Interviewer: An arginine on the target, molybdopterin adenylyltransferase, touches two helices of this 69-residue minibinder at once. Here are the two chains.

The target: MSTGAADAGGLPATVVVASNRAAAGVYDDTTGPLIVTALEELGFTVGDPVVVPDGDPVRDAIAAAVAAGARLVLTTGGTGLTPTDRTPEATRALLEREVPGIAEAIRAHGLAKGVPTALLSRGLAGVVGACLVVNLPGSRGGVKDGLEVLRPVLVHAVEQVVGSDH

The starting binder: SNEDRKLTLEEIKEVAYYYLLEEGFSEKRSKKIVKEFGKFIEENGIVASKPKTQEYLDEFLKKRGLPLI

Folding the sequences together gives this model.
């Protein structure tokens, strides 16, 4: 229970799962629901994960979520080195401003926890309109590690994007 | 829910196989890893759901110095 912690106050968030196999029904993705649960614990209002094929469909899903009013989009999958891993390119096409420290911290955290392949994640983070977008890796371990990095700052970051000035 | 259902050994191996493909392993390497992982599961009497299988596989690869993510 996160009693007394920062709370997103029901702000809308969307989870995008990038996987050709999951979109085709061949693979049952478990990372999307994991992320939904974590975001609900922070007080976001989150729908079911949006599962799409790798590549341009990821860009389109992020753009649609932003157009629908999402204040946060977390993606999972498609951040590695295989030819179909194109989530960073799909994300970059939309980004107005990058937040490189988030992506760097996620990689560094994975490495510090004994996951050397965290170095190979090409995930990005940045701002699209009023929305913060963060790429997470596709493994459960990678998602959990990324969420550990995000948890202490995520609500503040989302609020900052729209310029909460007091 | 279905995510809590305990899997048979064959189901564990299938879950592991597709998870490895998602992580970028070739079919050949995935089959080899799944054989070793299945033996580890069986020898240790591990009972697991789908998400727990994926977590065990993450740890199995980490301990053996194999790629994750």
């Amino acid at each position: 229970m996160s009693t007394g912690a920062a709370d997103a106050g029901g702000l809308p968030a969307t989870v995008v799962v990038a996987s050709n196999r999951a979109a085709a029904g061949v693979y049952d993705d478990t990372t999307g629901p994991l992320i939904v649960t974590a975001l609900e614990e922070l007080g976001f209002t989150v729908g079911d994960p949006v599962v799409v094929p790798d590549g341009d469909p990821v860009r389109d899903a992020i753009a649609a979520a932003v157009a629908a009013g999402a204040r946060l989009v977390l993606t999972t999958g498609g951040t590695g080195l295989t030819p179909t891993d194109r989530t960073p390119e799909a994300t970059r096409a939309l980004l107005e401003r990058e937040v490189p420290g988030i992506a760097e911290a996620i990689r560094a955290h994975g490495l510090a926890k004994g996951v050397p392949t965290a170095l190979l994640s090409r995930g990005l983070a940045g701002v699209v309109g009023a929305c913060l977008v963060v790429n997470l890796p596709g493994s459960r371990g990678g998602v959990k590690d990324g969420l550990e990095v995000l948890r202490p700052v995520l609500v503040h970051a989302v609020e900052q994007v729209v310029g909460s000035d007091h | 829910s279905n995510e809590d259902r305990k899997l048979t050994l064959e189901e564990i191996k299938e879950v592991a196989y597709y998870y490895l493909l998602e992580e970028g392993f070739s079919e050949k390497r995935s089959k080899k890893i799944v054989k070793e992982f299945g033996k580890f599961i069986e020898e240790n009497g591990i009972v697991a759901s789908k998400p727990k299988t994926q977590e065990y596989l993450d740890e199995f690869l980490k301990k053996r110095g194999l790629p994750l993510i």

What surrounds that arginine?

Designer: That is the target's R140. Binder helix 1 meets its backbone, along with the target's S19, R21, Y27 and S139. Helix 3 lies against R140 and reaches the target's D28, T30 and K144, while the binder's tail loop rests near the target's T117. All structures and outcomes here are computed predictions, and none is an experimental measurement. Each design alters the best binder so far, called the reference.

Interviewer: What does E to D at position 22 do?

Designer: Predicted affinity falls sharply. In helix 1, E22 hydrogen-bonds to the target's S19, forms a salt bridge with its R21, and rests against R21 and Y27. With aspartate there is no reliable placement of the binder. The charge is unchanged, so the shorter reach is the likely problem.

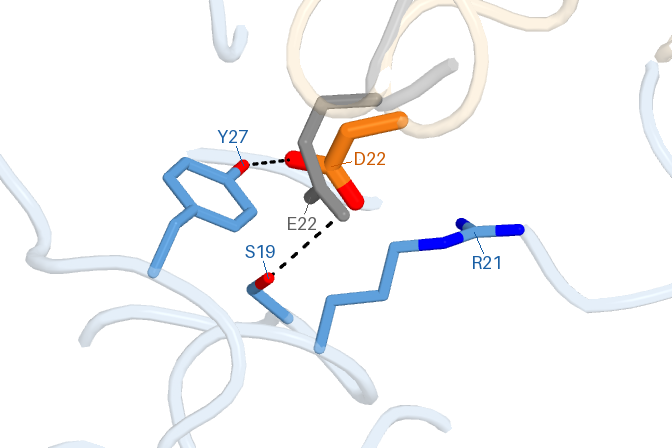
E to D at position 22, with the old side chain gray, the new one orange, and target S19, R21 and Y27 blue. Dashes in these pictures mark polar contacts in a single prediction; the text follows the consensus of the predictions, so the two can differ.

Interviewer: And Y to S at position 19, together with K to Q at position 50?

Designer: The pair is expected to hurt. Y19, in helix 1, covers the target's S139 and hydrogen-bonds to its R140 backbone. K50, in helix 3, touches the target's T30 and pairs with its D28. The substitutions remove a ring and a charge, but the resulting complex is uncertain, and neither can be blamed alone.

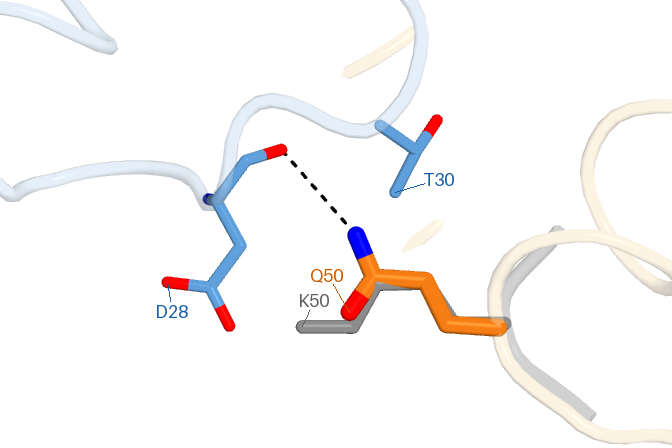
K to Q at position 50, beside target D28 and T30.

Interviewer: What about Q to Y at position 54?

Designer: The calculation strongly disfavors it. From helix 3, Q54 hydrogen-bonds to the target's Y27 and T30 and leans on its R140. A rigid ring may not fit among them, though there is no dependable structure to confirm that. The starting binder remains the reference.

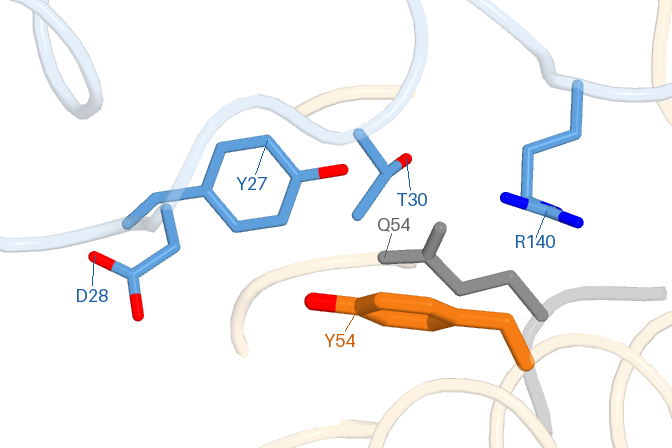
Q to Y at position 54, with target Y27, D28, T30 and R140.

Interviewer: How about E to H at position 23, with P to V at position 51?

Designer: The modelled interaction gets stronger, and both enter the reference. In helix 1, E23 touches the target's S139 and bonds to its backbone, whereas histidine lies against both G138 and S139. In helix 3, valine keeps proline's contact with the target's R140 and adds its T30. Elsewhere, binder L68 gains contact with target S139, binder L21 and E22 stop packing against target R21, and binder Q54 loses its bond to target Y27. This design cannot apportion the credit.

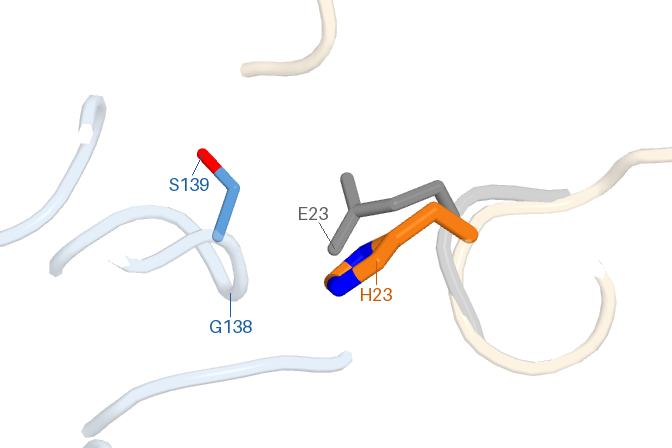
E to H at position 23, beside target G138 and S139.

Interviewer: What happens with P to L at position 67?

Designer: This is expected to be a weaker binder. In the tail loop, P67 lies along the target's V115, P116 and T117. Leucine keeps the hydrogen bond from its own backbone to T117 but packs only against V115. Proline's compact ring probably matches this stretch better.

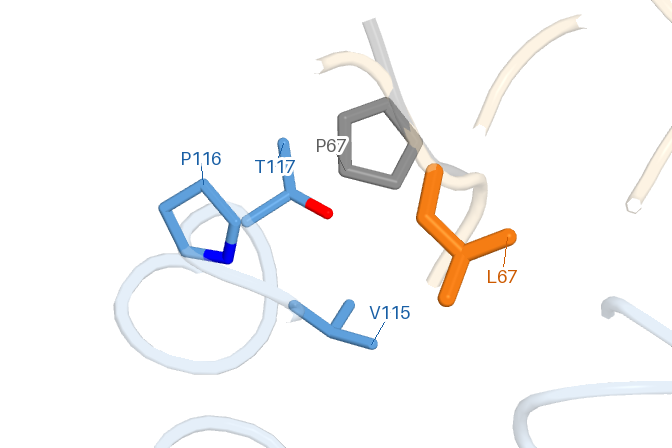
P to L at position 67, with target V115, P116 and T117.

Interviewer: And E to V at position 22?

Designer: The modelled interaction gets much weaker. Valine's short, nonpolar side chain can supply neither glutamate's hydrogen bond to the target's S19 nor its salt bridge with R21. That explanation rests on chemistry, since the binder's placement becomes uncertain.

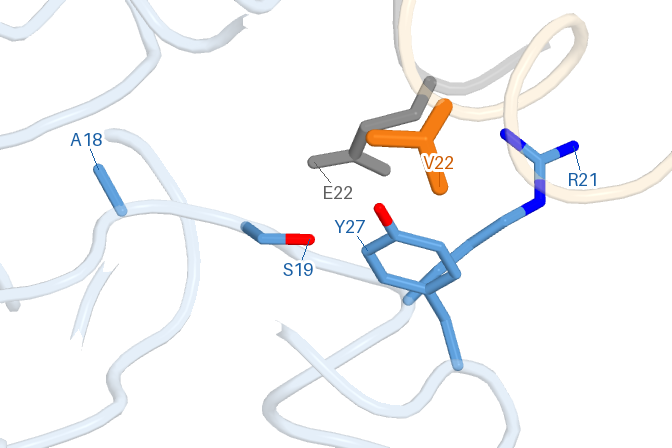
E to V at position 22, with target A18, S19, R21 and Y27.

Interviewer: What of K to R at position 62, plus I to K at position 69?

Designer: Together they are expected to hurt badly. K62, in helix 3, bonds to the target's K113 backbone and touches its G114. I69 ends the tail, nestling among the target's T117, A118, S121 and P137 while its backbone bonds to S139. Putting a charge in that largely nonpolar spot may be costly, but no trustworthy structure emerges, and the arginine could also contribute.

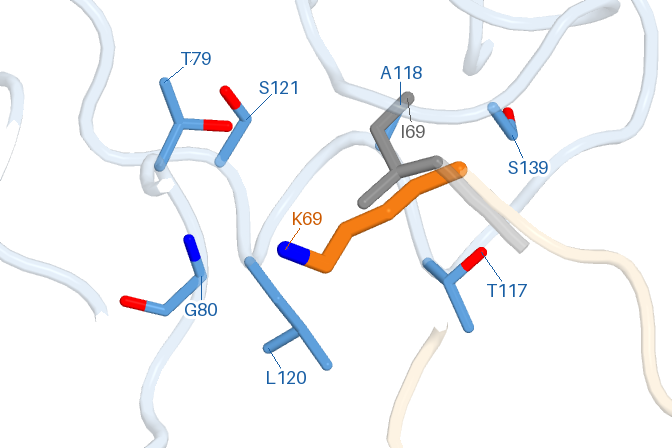
I to K at position 69, with target T79, G80, T117, A118, L120, S121 and S139.

Interviewer: How does E to D at position 55 fare?

Designer: Predicted affinity rises, and D55 joins the reference. Either acid, projecting from helix 3, forms salt bridges with the target's R140 and K144, so the contacts do not explain the gain. Possibly the shorter side chain gives up less freedom in making the same pairings.

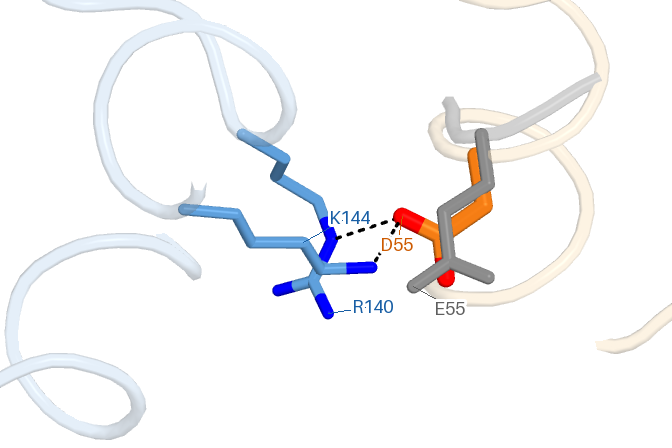
E to D at position 55, beside target R140 and K144.

Interviewer: And L to Q at position 68?

Designer: It is disfavored by the calculation. L68 in the tail rests on the target's S139. Glutamine instead touches the target's V115, and its backbone bonds to T117. Binder I69 also loses its backbone-to-backbone bond with target S139, suggesting that leucine helps position its neighbor.

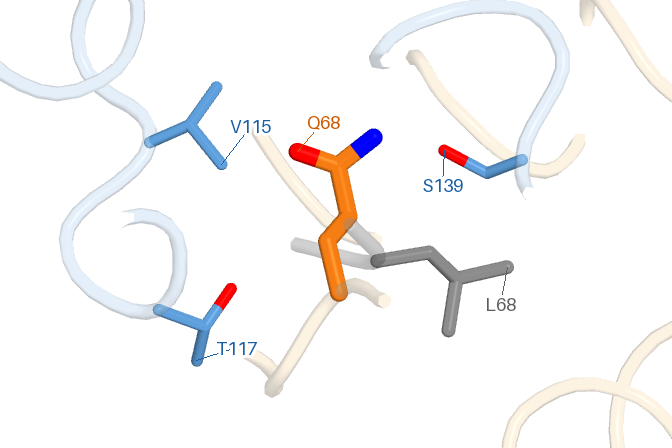
L to Q at position 68, with target V115, T117 and S139.

Interviewer: What does E to D at position 22 do in the current reference?

Designer: Again, predicted affinity falls steeply. This time the contacts can be read: aspartate keeps the target's S19 and Y27 but loses the salt bridge to its R21, consistent with insufficient reach. New contacts from binder Y18 to target V26 and Y27, and from binder Y19 to target Y27, do not compensate.

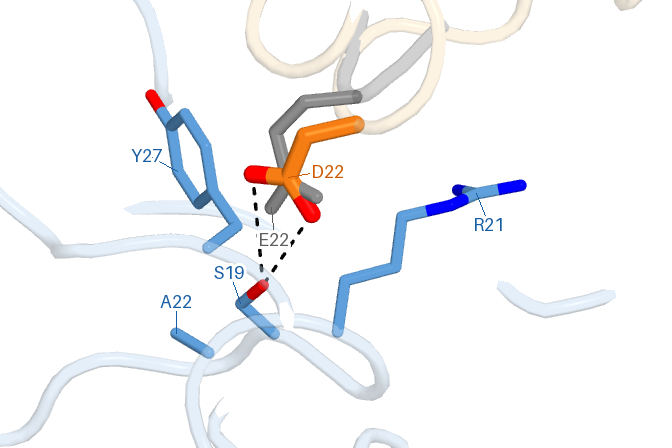
E to D at position 22, with target S19, R21, A22 and Y27.

Interviewer: And E to R at position 22?

Designer: That is expected to be a far weaker binder, with no well-defined complex. A larger, positive side chain replaces the acid that pairs with the target's R21, so repulsion and crowding are both plausible. E22 stays.

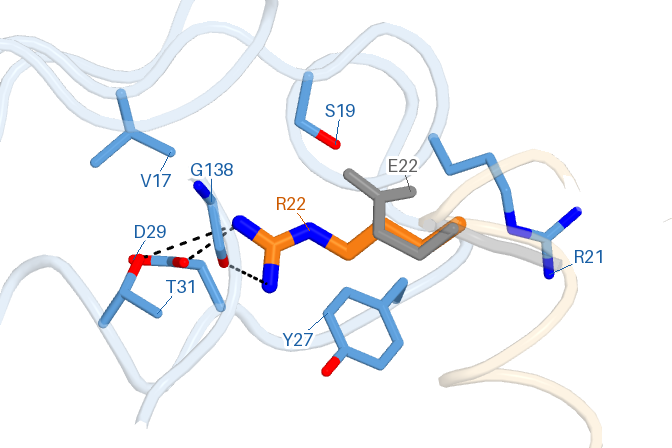
E to R at position 22, with target V17, S19, R21, Y27, D29, T31 and G138.

Interviewer: What about K to A at position 62?

Designer: The modelled interaction weakens. Lysine bonds to the target's K113 backbone and lies across its G114 and V115, while alanine makes no lasting contact. A methyl group is presumably too short to span the gap, and it cannot donate a hydrogen bond.

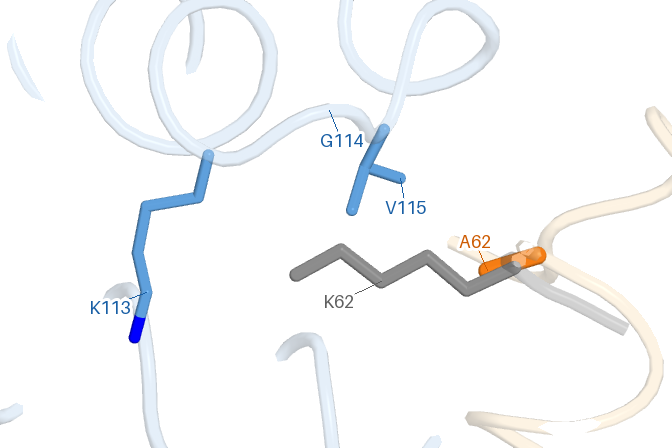
K to A at position 62, with target K113, G114 and V115.

Interviewer: How does P to Y at position 67 compare?

Designer: It is expected to hurt. Tyrosine still touches the target's V115, P116 and T117, but its backbone no longer bonds to T117. Leucine keeps the bond and tyrosine keeps the packing, so proline's advantage may be that it allows both.

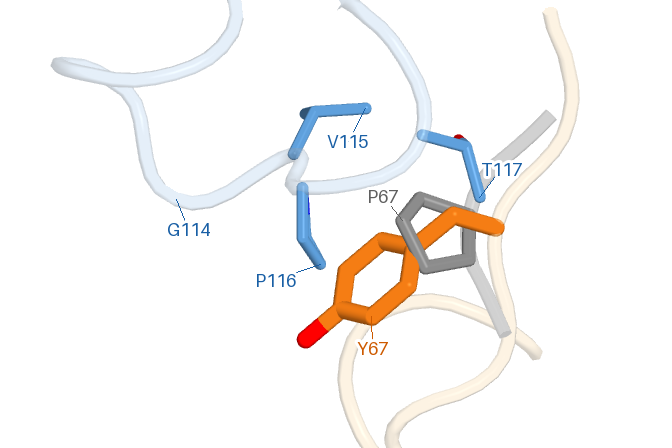
P to Y at position 67, with target G114, V115, P116 and T117.

Interviewer: And Q to K at position 54?

Designer: Predicted affinity is about unchanged, so the reference keeps glutamine. Lysine preserves the bond to the target's T30 and the contact with its R140. It adds bonds to the target's Y27 and D28 backbone and packs against Y27 and T30, while binder K50 gains contact with D28. Extra contacts need not help, perhaps because stripping water from a charged group has a cost.

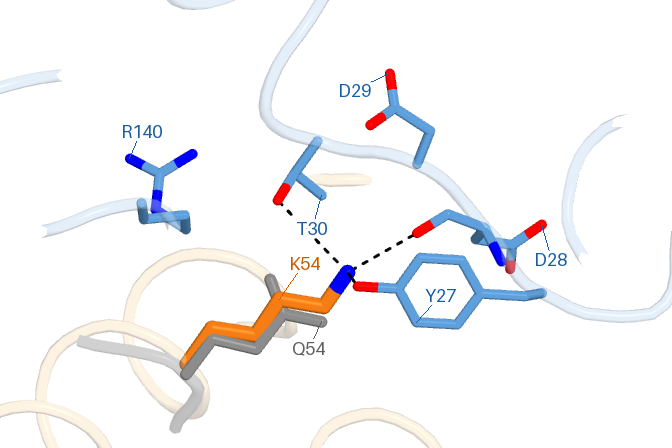
Q to K at position 54, with target Y27, D28, D29, T30 and R140.

Interviewer: What happens with V to P at position 51?

Designer: The calculation favors it, and the starting proline returns to the reference. Valine's packing against the target's T30 and R140 gives way to a hydrogen bond from proline's backbone to R140, and binder K50 gains contact with T30. Proline may set this part of helix 3 in a better shape. This suggests that histidine drives the earlier paired gain, although position 55 now differs too.

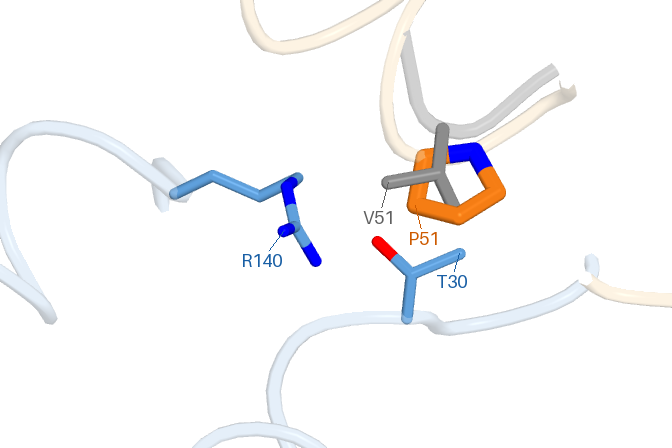
V to P at position 51, beside target T30 and R140.

Interviewer: And L to A at position 68?

Designer: Predicted affinity falls, so leucine stays. Alanine loses the contact with the target's S139 and finds no steady replacement. Binder P67 loses its contact with target P116 and its bond to T117, and binder I69 also comes away from T117. As with glutamine, the effect spreads, suggesting that leucine organizes the tail.

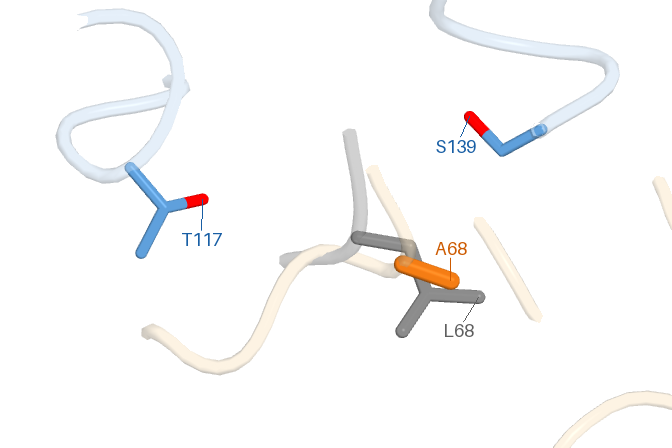
L to A at position 68, beside target T117 and S139.

Interviewer: Which design ranks highest overall?

Designer: The one carrying E to H at position 23 and E to D at position 55. It is expected to be a much stronger binder than the start, and its interface is predicted with confidence.

Its sequence: SNEDRKLTLEEIKEVAYYYLLEHGFSEKRSKKIVKEFGKFIEENGIVASKPKTQDYLDEFLKKRGLPLI

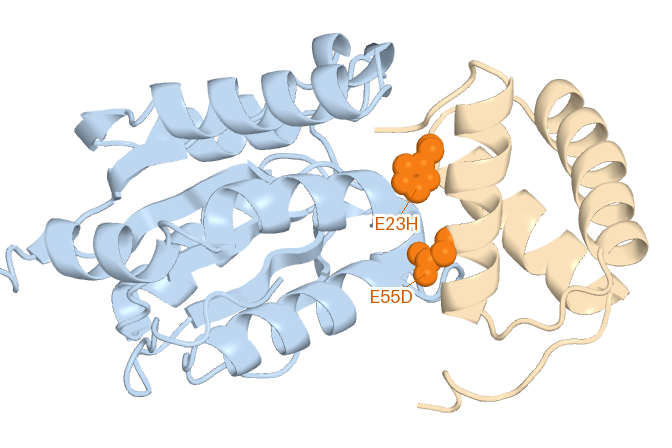
The whole final complex, with the target pale blue, the binder pale orange, and the changed binder side chains H23 and D55 as orange spheres.

Interviewer: So what does this target want from a binder?

Designer: On helix 1, the predictions favor glutamate at position 22, facing the target's S19 and Y27, over a shorter acid, a nonpolar residue or a positive one. Its salt bridge to target R21 is absent from the final model, so that pairing may not be the whole reason. Histidine suits position 23, where it ends up bonding to the target's G138 and S139 backbones.

On helix 3, they favor proline at 51, aspartate at 55 for the target's R140 and K144, and lysine at 62 to reach its K113 backbone. Position 54 accepts flexible, polar glutamine or lysine, but tyrosine is strongly disfavored. Binder Y19 and K50 look worth keeping, though the evidence covers them only as a pair.

In the tail, the predictions favor proline at 67, leucine at 68 and, less certainly, isoleucine at 69. They disfavor replacements that loosen this nonpolar stretch's packing or break its backbone bonds to the target's T117 and S139.